Mutating a minibinder against glycine cleavage system protein H

The target is glycine cleavage system protein H from unclassified Candidatus Altiarchaeales.

Target sequence: MKVDEFMFPNELKYMKGHMWVSLEGKKALLGLTSLGASLSKEIVHIDLPLEDEVFEALEPLASFETIKSVTEVNSPFRCRVLKTNQLLLDKPSLLNKDPYARGWIAQIEALDEIPQDELMNVGEAVKYYKQILSAERDKYKGIYE

Starting binder sequence: EYTEEEREAVIEFFKEFREEFYEVIGKEGKGNSELRKKARKQFRKDLKEFIKRMNELIKKKKQ

Predicted structure:
């Protein structure tokens, strides 16, 4: 499904903050959506968690930087970090260029039952992000006129 | 916004700032998850304030 020109893969889950979540049992991969990476523009660095670190739901487990901002990446649920994508330390632009594949951020393991109702399916995500972008365009409407 | 020279200087400052931060938490934060998380939160806050300051200075300069 799409929001403007940005693809949202059908098989992923999503959360607020422009994140995708790929569930495999108790394990999950996390990353930024192509929309989120595009809105951030050039990402120049990412701060990754350590393996085996524990994070609570919505606790920041990573952050990434542009020359104009620092943005936190929140854990979707209480978890333990299994792996992080070390390629991002040298090539943070993979977040922009290949967000759904080589731009993955972390693999985590749920420490509790995954709260499925707090993760959006693709239909819910597309609806949510269309509303977010529409609100942003209305906010800046007078600037472009 | 930023000239190419300004952009490179900001990125270089980020690298130096991060290296100092990681050196500190590598010594004091190893094996202490709560201390490490507090240090990261403070680092992110300080970096956000630096970026805000730089953006304000650059806007003022161009105005």
């Amino acid at each position: 499904m799409k929001v403007d020109e940005f693809m949202f893969p059908n098989e992923l889950k999503y959360m607020k903050g422009h994140m995708w979540v790929s569930l495999e049992g108790k394990k999950a991969l996390l990353g930024l959506t192509s929309l989120g990476a595009s809105l951030s523009k050039e990402i120049v660095h990412i701060d990754l968690p350590l393996e085996d670190e524990v994070f609570e739901a919505l606790e920041p487990l990573a952050s990434f930087e542009t020359i104009k901002s620092v943005t936190e990446v929140n854990s979707p649920f209480r978890c333990r970090v299994l792996k992080t994508n070390q390629l991002l330390l040298d090539k943070p632009s993979l977040l922009n260029k290949d967000p759904y594949a080589r731009g993955w951020i972390a693999q985590i393991e749920a420490l509790d039952e995954i709260p499925q109702d707090e993760l959006m399916n693709v239909g819910e995500a597309v609806k949510y992000y269309k509303q977010i972008l529409s609100a942003e365009r209305d906010k800046y409407k007078g600037i472009y006129e | 916004e930023y000239t190419e020279e300004e952009r490179e200087a900001v990125i270089e400052f980020f690298k130096e700032f991060r290296e100092e931060f990681y050196e500190v938490i590598g010594k004091e934060g190893k094996g202490n998850s709560e201390l490490r998380k507090k240090a990261r939160k403070q680092f992110r806050k300080d970096l956000k304030e630096f970026i805000k300051r730089m953006n304000e200075l650059i806007k003022k300069k161009k105005q």

All structures and binding effects here are model predictions, and experiments might show something different.

Problem 1. In the binder's second helix, R44 forms a salt bridge with target D47, hydrogen-bonds to target S63 and lies against S63 and E72. Binder L47 rests on target E65 and V70, while binder N55 grazes target I67 and K68. What do R44Y, L47N and N55Q do together?

Solution. The variant ranks far lower than the start, with no reliable binding pose. Losing both a charged partner and a hydrophobic contact is a plausible cause, though the mutations cannot be judged separately.

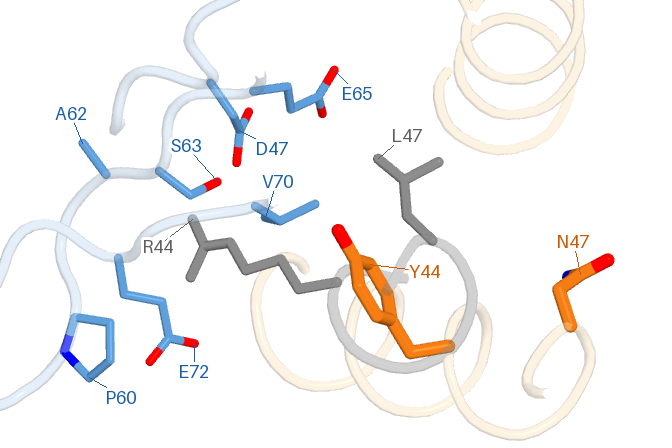
R44Y and L47N, overlaid on the earlier pose near target D47, S63, E65 and V70, with old side chains gray, new ones orange and target residues blue. Dashes in these pictures mark polar contacts in a single prediction; the description keeps to bonds found in a majority of the models.

Problem 2. Along the same helix, binder L47 and K48 both touch target V70, and binder I51 sits against target K68 and S69. How does the combination L47K, K48I and I51E fare?

Solution. It is predicted to diminish binding greatly, and no dependable pose emerges. Charges replace two hydrophobic side chains, probably making this face of the helix costly to bury.

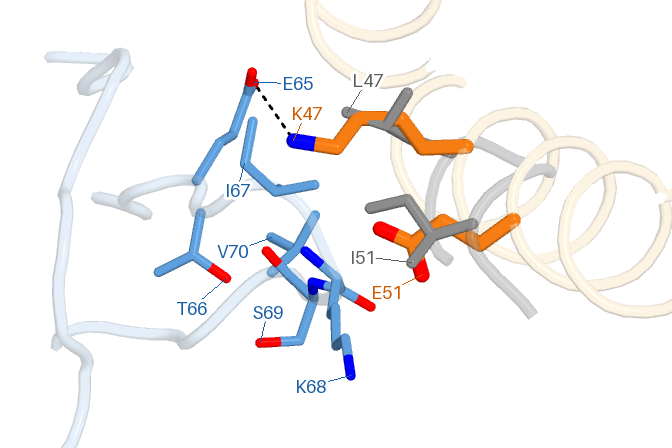
I51E and L47K beside target E65, K68, S69 and V70.

Problem 3. Binder Y2, in the opening loop, and V10, in the first helix, both lean on target I67. What follows from Y2F and V10S, along with R44S at the position that pairs with target D47?

Solution. This design ranks much lower and cannot be placed on the target with confidence. Serine is short and polar, so it likely offers neither valine's cover for I67 nor arginine's reach.

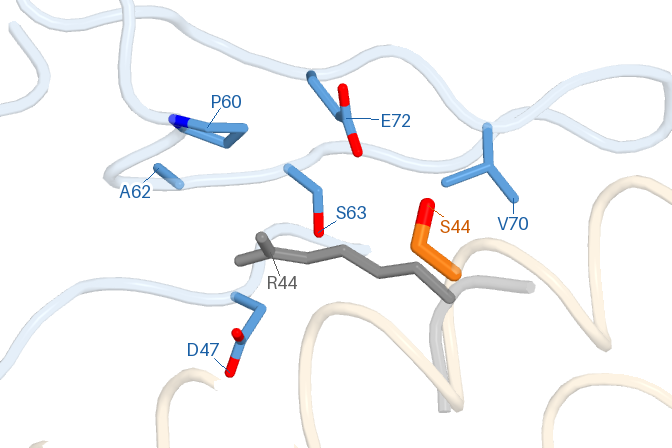
R44S with target D47, S63 and E72.

Problem 4. K48A and I51V shorten the binder side chains that touch target V70 and target K68 and S69, respectively. Does the ranking move?

Solution. It stays about level, so the starting design is retained. Binder A48 only brushes V70, V51 still meets K68, and N55 now rests on K68 too. Smaller nonpolar residues seem tolerable here.

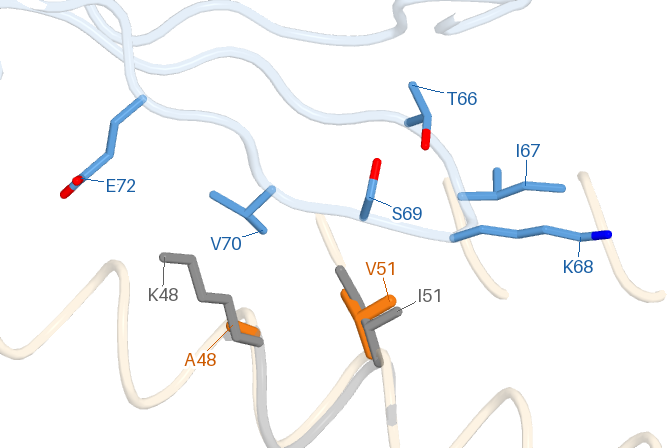
I51V and K48A near target K68, S69 and V70.

Problem 5. Binder E1 and N55 make only glancing contact with target K68, and N55 with I67 too, whereas R44 bonds to target D47 and S63. What is the effect of E1Q, R44L and N55Y?

Solution. The trio is predicted to diminish binding. Binder L44 still lies against target S63 and E72 but cannot make arginine's polar bonds, and binder R40 loses its salt bridge to target E53. Binder Y55 finds no lasting partner. New hydrogen bonds from binder Q1 and R36 to the backbone of target E145 and L48, respectively, apparently do not compensate.

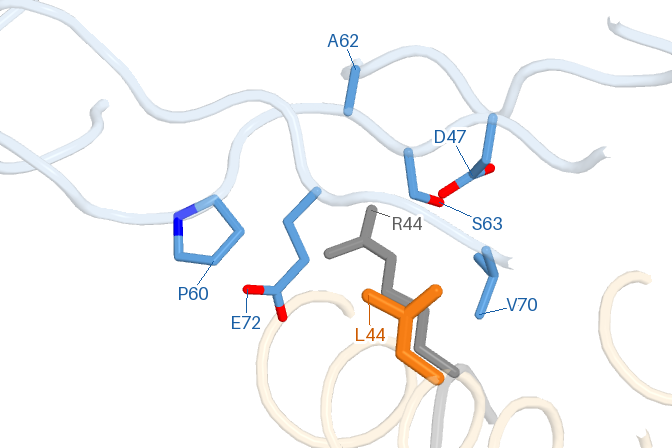
R44L among target D47, S63 and E72.

Problem 6. G26, in the binder's first helix, has no persistent contact with the target. What happens with G26R?

Solution. The variant ranks higher and becomes the best design so far. R26 has no persistent target contact either, so the interface does not explain the gain. Arginine may stabilize the helix better than flexible glycine, or add attraction to this acidic target.

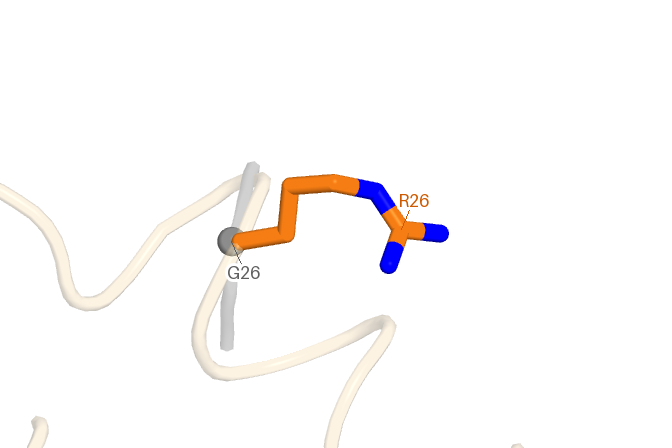
G26R, with no target residue near enough to draw.

Problem 7. With R26 carried forward, R44I alone replaces the binder arginine that bonds to target D47 and S63. How does it compare?

Solution. It ranks lower. Isoleucine touches target S63, V70 and E72 but makes neither polar bond. Binder Y22 also loses a hydrogen bond to target H45, and binder R36 its salt bridge to target E53. Nonpolar contact appears insufficient between these acidic residues.

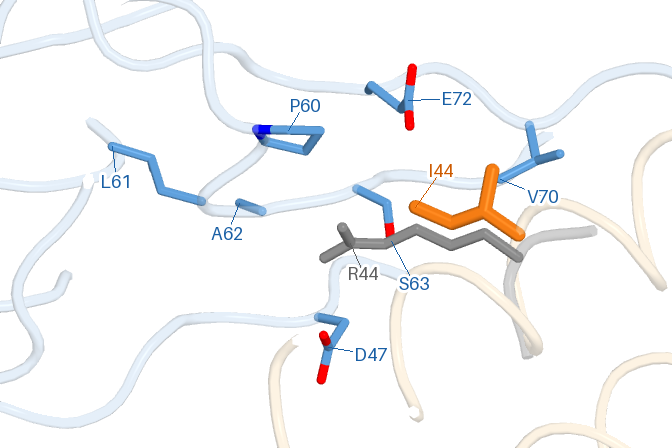
R44I facing target D47, S63, V70 and E72.

Problem 8. R44K keeps the positive charge at the binder position that meets target D47, S63 and E72. What is the result?

Solution. Predicted binding is sharply diminished. Lysine retains the D47 salt bridge and S63 hydrogen bond, and lies against D47 instead of S63 and E72. Arginine's longer reach and broad guanidinium group may matter beyond charge, although the contacts do not explain so large a drop.

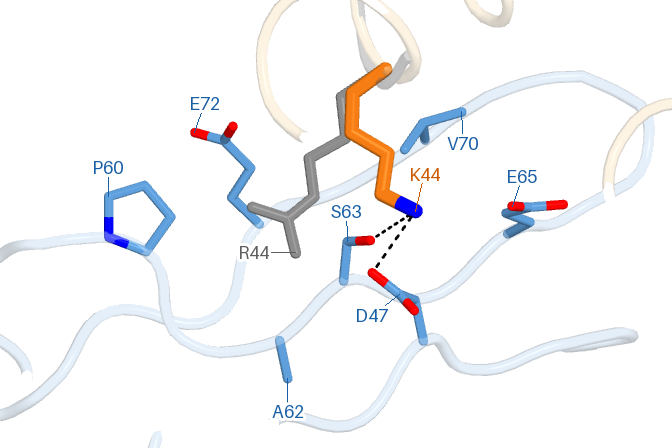
R44K with target D47, S63 and E72.

Problem 9. In the best design so far, binder E1 pairs with target K68. In the first helix, R18 lies on target H45 and pairs with target E65, and Y22 hydrogen-bonds to target H45 and D47. Where do E1Y, R18L and Y22R rank?

Solution. Together they rank lower. Binder Y1 has no regular partner, and L18 keeps only the H45 contact. Binder R22 bonds to H45 and the backbone of target I46, but not D47. The lost polar links probably outweigh a new salt bridge from binder R44 to target E72.

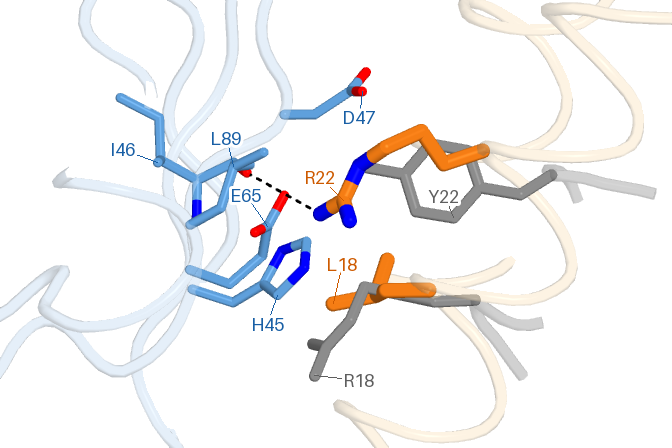
Y22R and R18L near target H45, I46, D47 and E65.

Problem 10. Binder V10 rests on target I67, K48 rests on target V70, and N55 skims target K68. What comes of V10A, K48R and N55E?

Solution. This set is predicted to boost binding and is carried forward. Binder R48 stays against V70, adding a hydrogen bond to its backbone and a salt bridge to target E72. Binder R44 switches its salt bridge from target D47 to E72, while A10 and E55 keep their predecessors' contacts. Arginine's multiple hydrogen-bond donors make K48R the likeliest contributor, but this round does not isolate it.

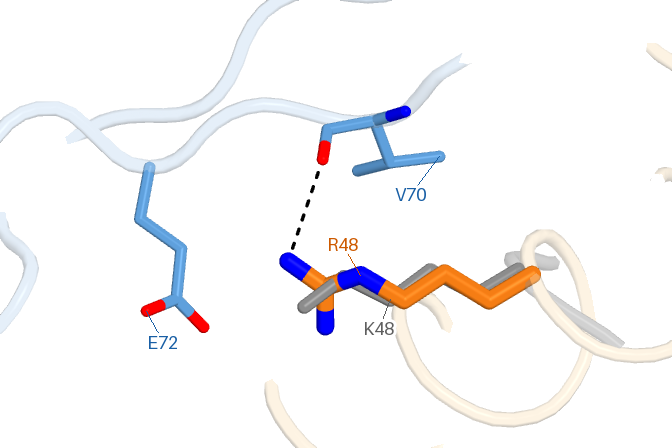
K48R beside target V70 and E72.

Problem 11. Binder K15, in the first helix, has no stable target contact. R44 now bonds to target S63 and E72 and touches V70. How do K15I and R44I fare?

Solution. The pair ranks far lower. Binder I15 has no stable contact either, and I44 keeps the close fit without the polar bonds, a likely part of the cost. Target E53 gains a hydrogen bond from binder S33 but loses its snug contact with binder R36.

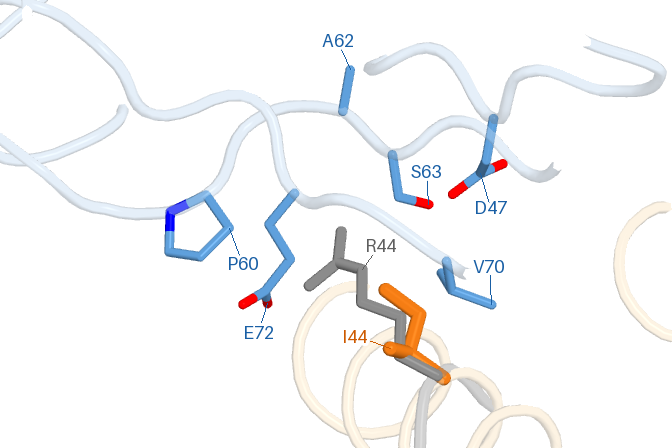
R44I near target S63, V70 and E72.

Problem 12. Binder E1 forms a salt bridge with target K68, A10 touches target I67, and E19, in the first helix, has no lasting target partner. What do E1W, A10I and E19H yield?

Solution. The result ranks higher, making it the best design so far. Binder W1 lies against K68, I10 against I67, and H19 remains without a partner. Larger hydrophobic side chains may cover this target loop better, though no single mutation can take the credit.

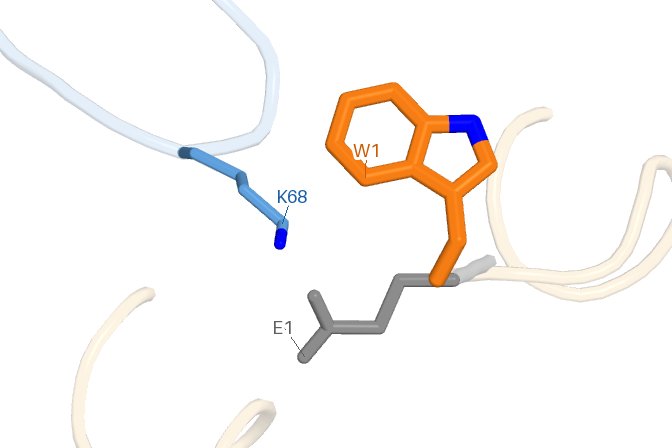
E1W next to target K68.

Problem 13. What does K15I do by itself, given that binder K15 makes no sustained target contact?

Solution. It is predicted to diminish binding. Binder I15 makes no such contact either, while target H45 gains a hydrogen bond from binder R18 and loses its close fit with binder Y22. These shifts offer no clear explanation; lysine's charge or greater helix propensity may be useful.

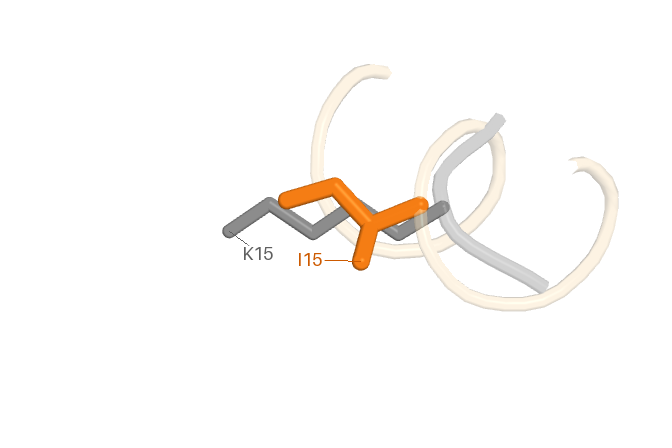
K15I, with no target residue close enough to show.

Problem 14. Binder Y2 lies against target I67 and K68. Y2F removes only its hydroxyl group. What is the effect?

Solution. The design ranks lower. Phenylalanine touches the same residues, so the contacts leave the drop unexplained. The hydroxyl might suit a partly exposed position or help hold the binder's loop.

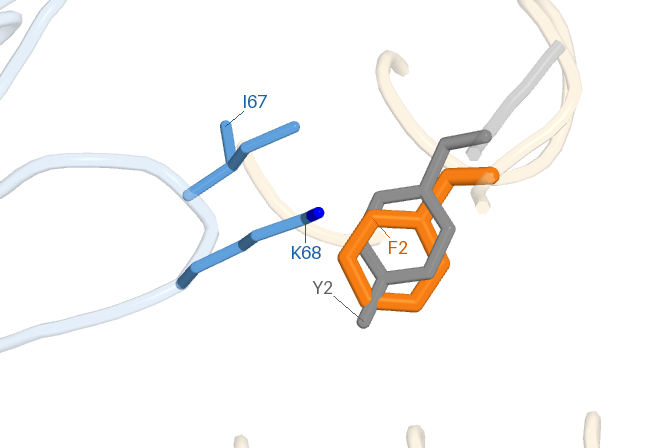
Y2F against target I67 and K68.

Problem 15. Binder E12 and K15 lack steady target partners, and S33, in the second helix, just grazes target E53. How does a variant with E12K, K15I and S33R compare?

Solution. It ranks far lower, with no trustworthy pose. K15I is already unfavorable alone. The other mutations might disturb charge pairing along the first helix or crowd E53, but that is conjecture.

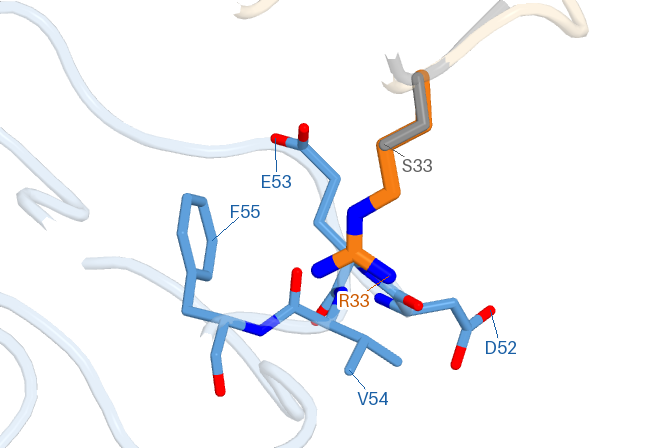
S33R, overlaid on the earlier pose near target D52, E53, V54 and F55.

Problem 16. Binder I10 touches target I67, K38 in the second helix has no regular target contact, and R44 pairs with target E72 while touching S63 and V70. What follows from I10A, K38R and R44I?

Solution. A large loss of binding is predicted. Binder A10 no longer holds I67, R38 finds no partner, and target E72 loses its salt bridges to both binder positions 44 and 48. Weakening the hydrophobic and charged contacts together probably compounds the cost.

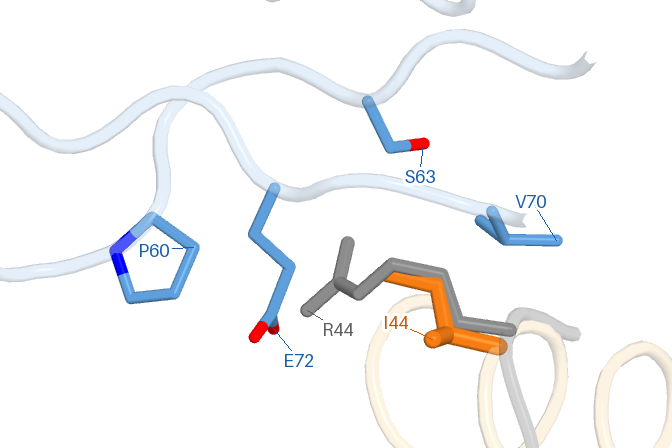
R44I with target S63, V70 and E72.

Problem 17. Binder K15 and I25, in the first helix, and L35, in the second, all lack persistent target contacts. What do K15I, I25K and L35E do?

Solution. They rank much lower. None of the new residues engages the target, yet binder Y22 loses its hold on target H45, and binder R36 its close fit with target E53. I25 and L35 may help hold the helices together, so charges there could distort the binding face, adding to the cost of K15I.

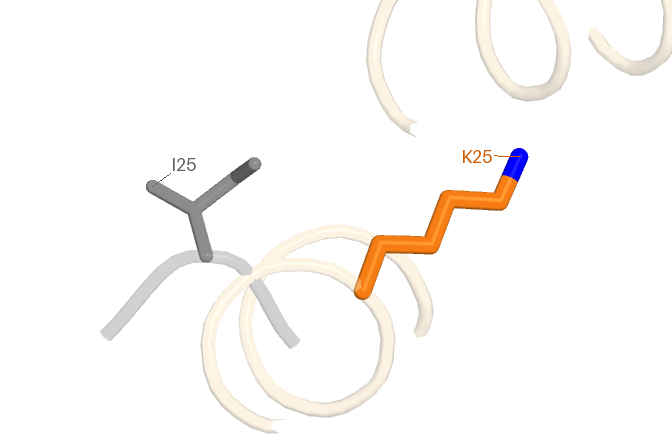
I25K, with the old binder overlaid on the new pose and no target residue near enough to draw.

Problem 18. Binder K37, in the second helix, hydrogen-bonds to the backbone of target V54, lies against target F55 and E59, and pairs with E59. R44 pairs with target E72. How do K37A and R44I fare?

Solution. They are predicted to diminish binding greatly. Binder A37 scarcely reaches E59, and I44 touches target S63 and E72 without a salt bridge. The first helix rearranges its contacts: binder F21 leaves target D47 and Y22 leaves target H45, while binder R18 adds contacts with both and I11 meets target V44. Removing two positive charges from an acidic surface is the likely problem.

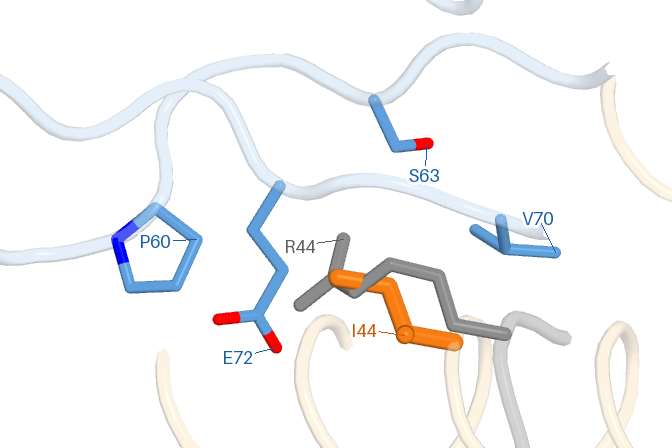
R44I beside target P60, S63, V70 and E72.

Problem 19. Binder W1 rests on target K68, and I11, in the first helix, on target I67. What is the effect of W1D and I11L?

Solution. The variant ranks higher and is kept. Binder D1 only brushes K68, while L11 settles against target V44 instead of I67. Leucine may fit this hydrophobic patch better and favors helices more than isoleucine does, though the two effects are not separated.

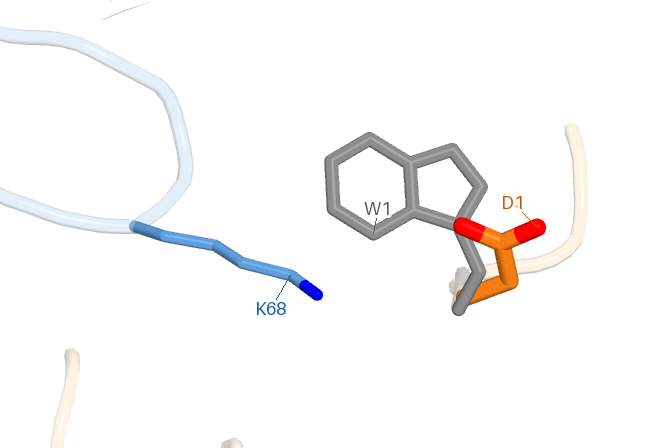
W1D near target K68.

This variant is the best design overall, ranking far higher than the start, with a confidently predicted interface. It carries E1D, V10I, I11L, E19H, G26R, K48R and N55E.

Final binder sequence: DYTEEEREAILEFFKEFRHEFYEVIRKEGKGNSELRKKARKQFRKDLREFIKRMEELIKKKKQ

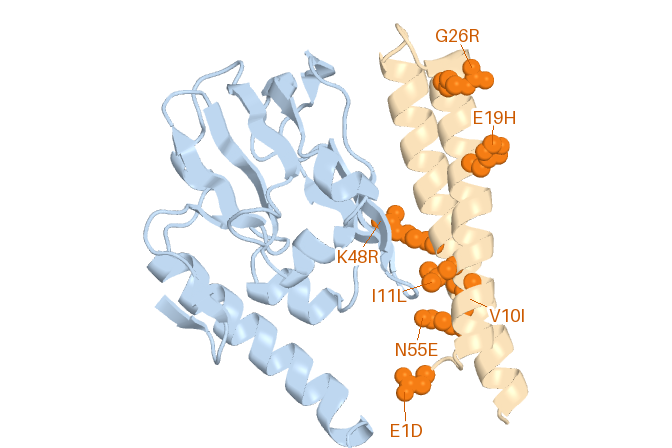
The final complex, with the target pale blue, the binder pale orange and side chains that differ from the start as orange spheres.

The predictions favor long, positively charged binder side chains along the target's acidic surface. The clearest preference is for R44, which lies across target S63, V70 and E72; both isoleucine and lysine rank lower there. Binder R48 also pairs with E72. Binder R36 and R40 meet target E53, R40 also meets D47, and K37, R18 and R7 pair with target E59, E65 and E42, respectively.

The favored design also covers target I67 with binder Y2, I10 and F14, target V44 with L11, target V70 with L47, and target K68 and S69 with I51. Binder F21 rests on target D47, and Y22 supplies hydrogen bonds to target H45 and D47. Most of these roles rest on modelled contacts or combined mutations, so they are less certain than that of R44.

Single mutations further favor tyrosine over phenylalanine at binder position 2 and, away from the interface, lysine over isoleucine at 15 and arginine over glycine at 26. The predictions argue against replacing R44 and, more tentatively, against shortening K37 or putting polar or charged side chains at binder positions 10, 25, 35, 47 and 51.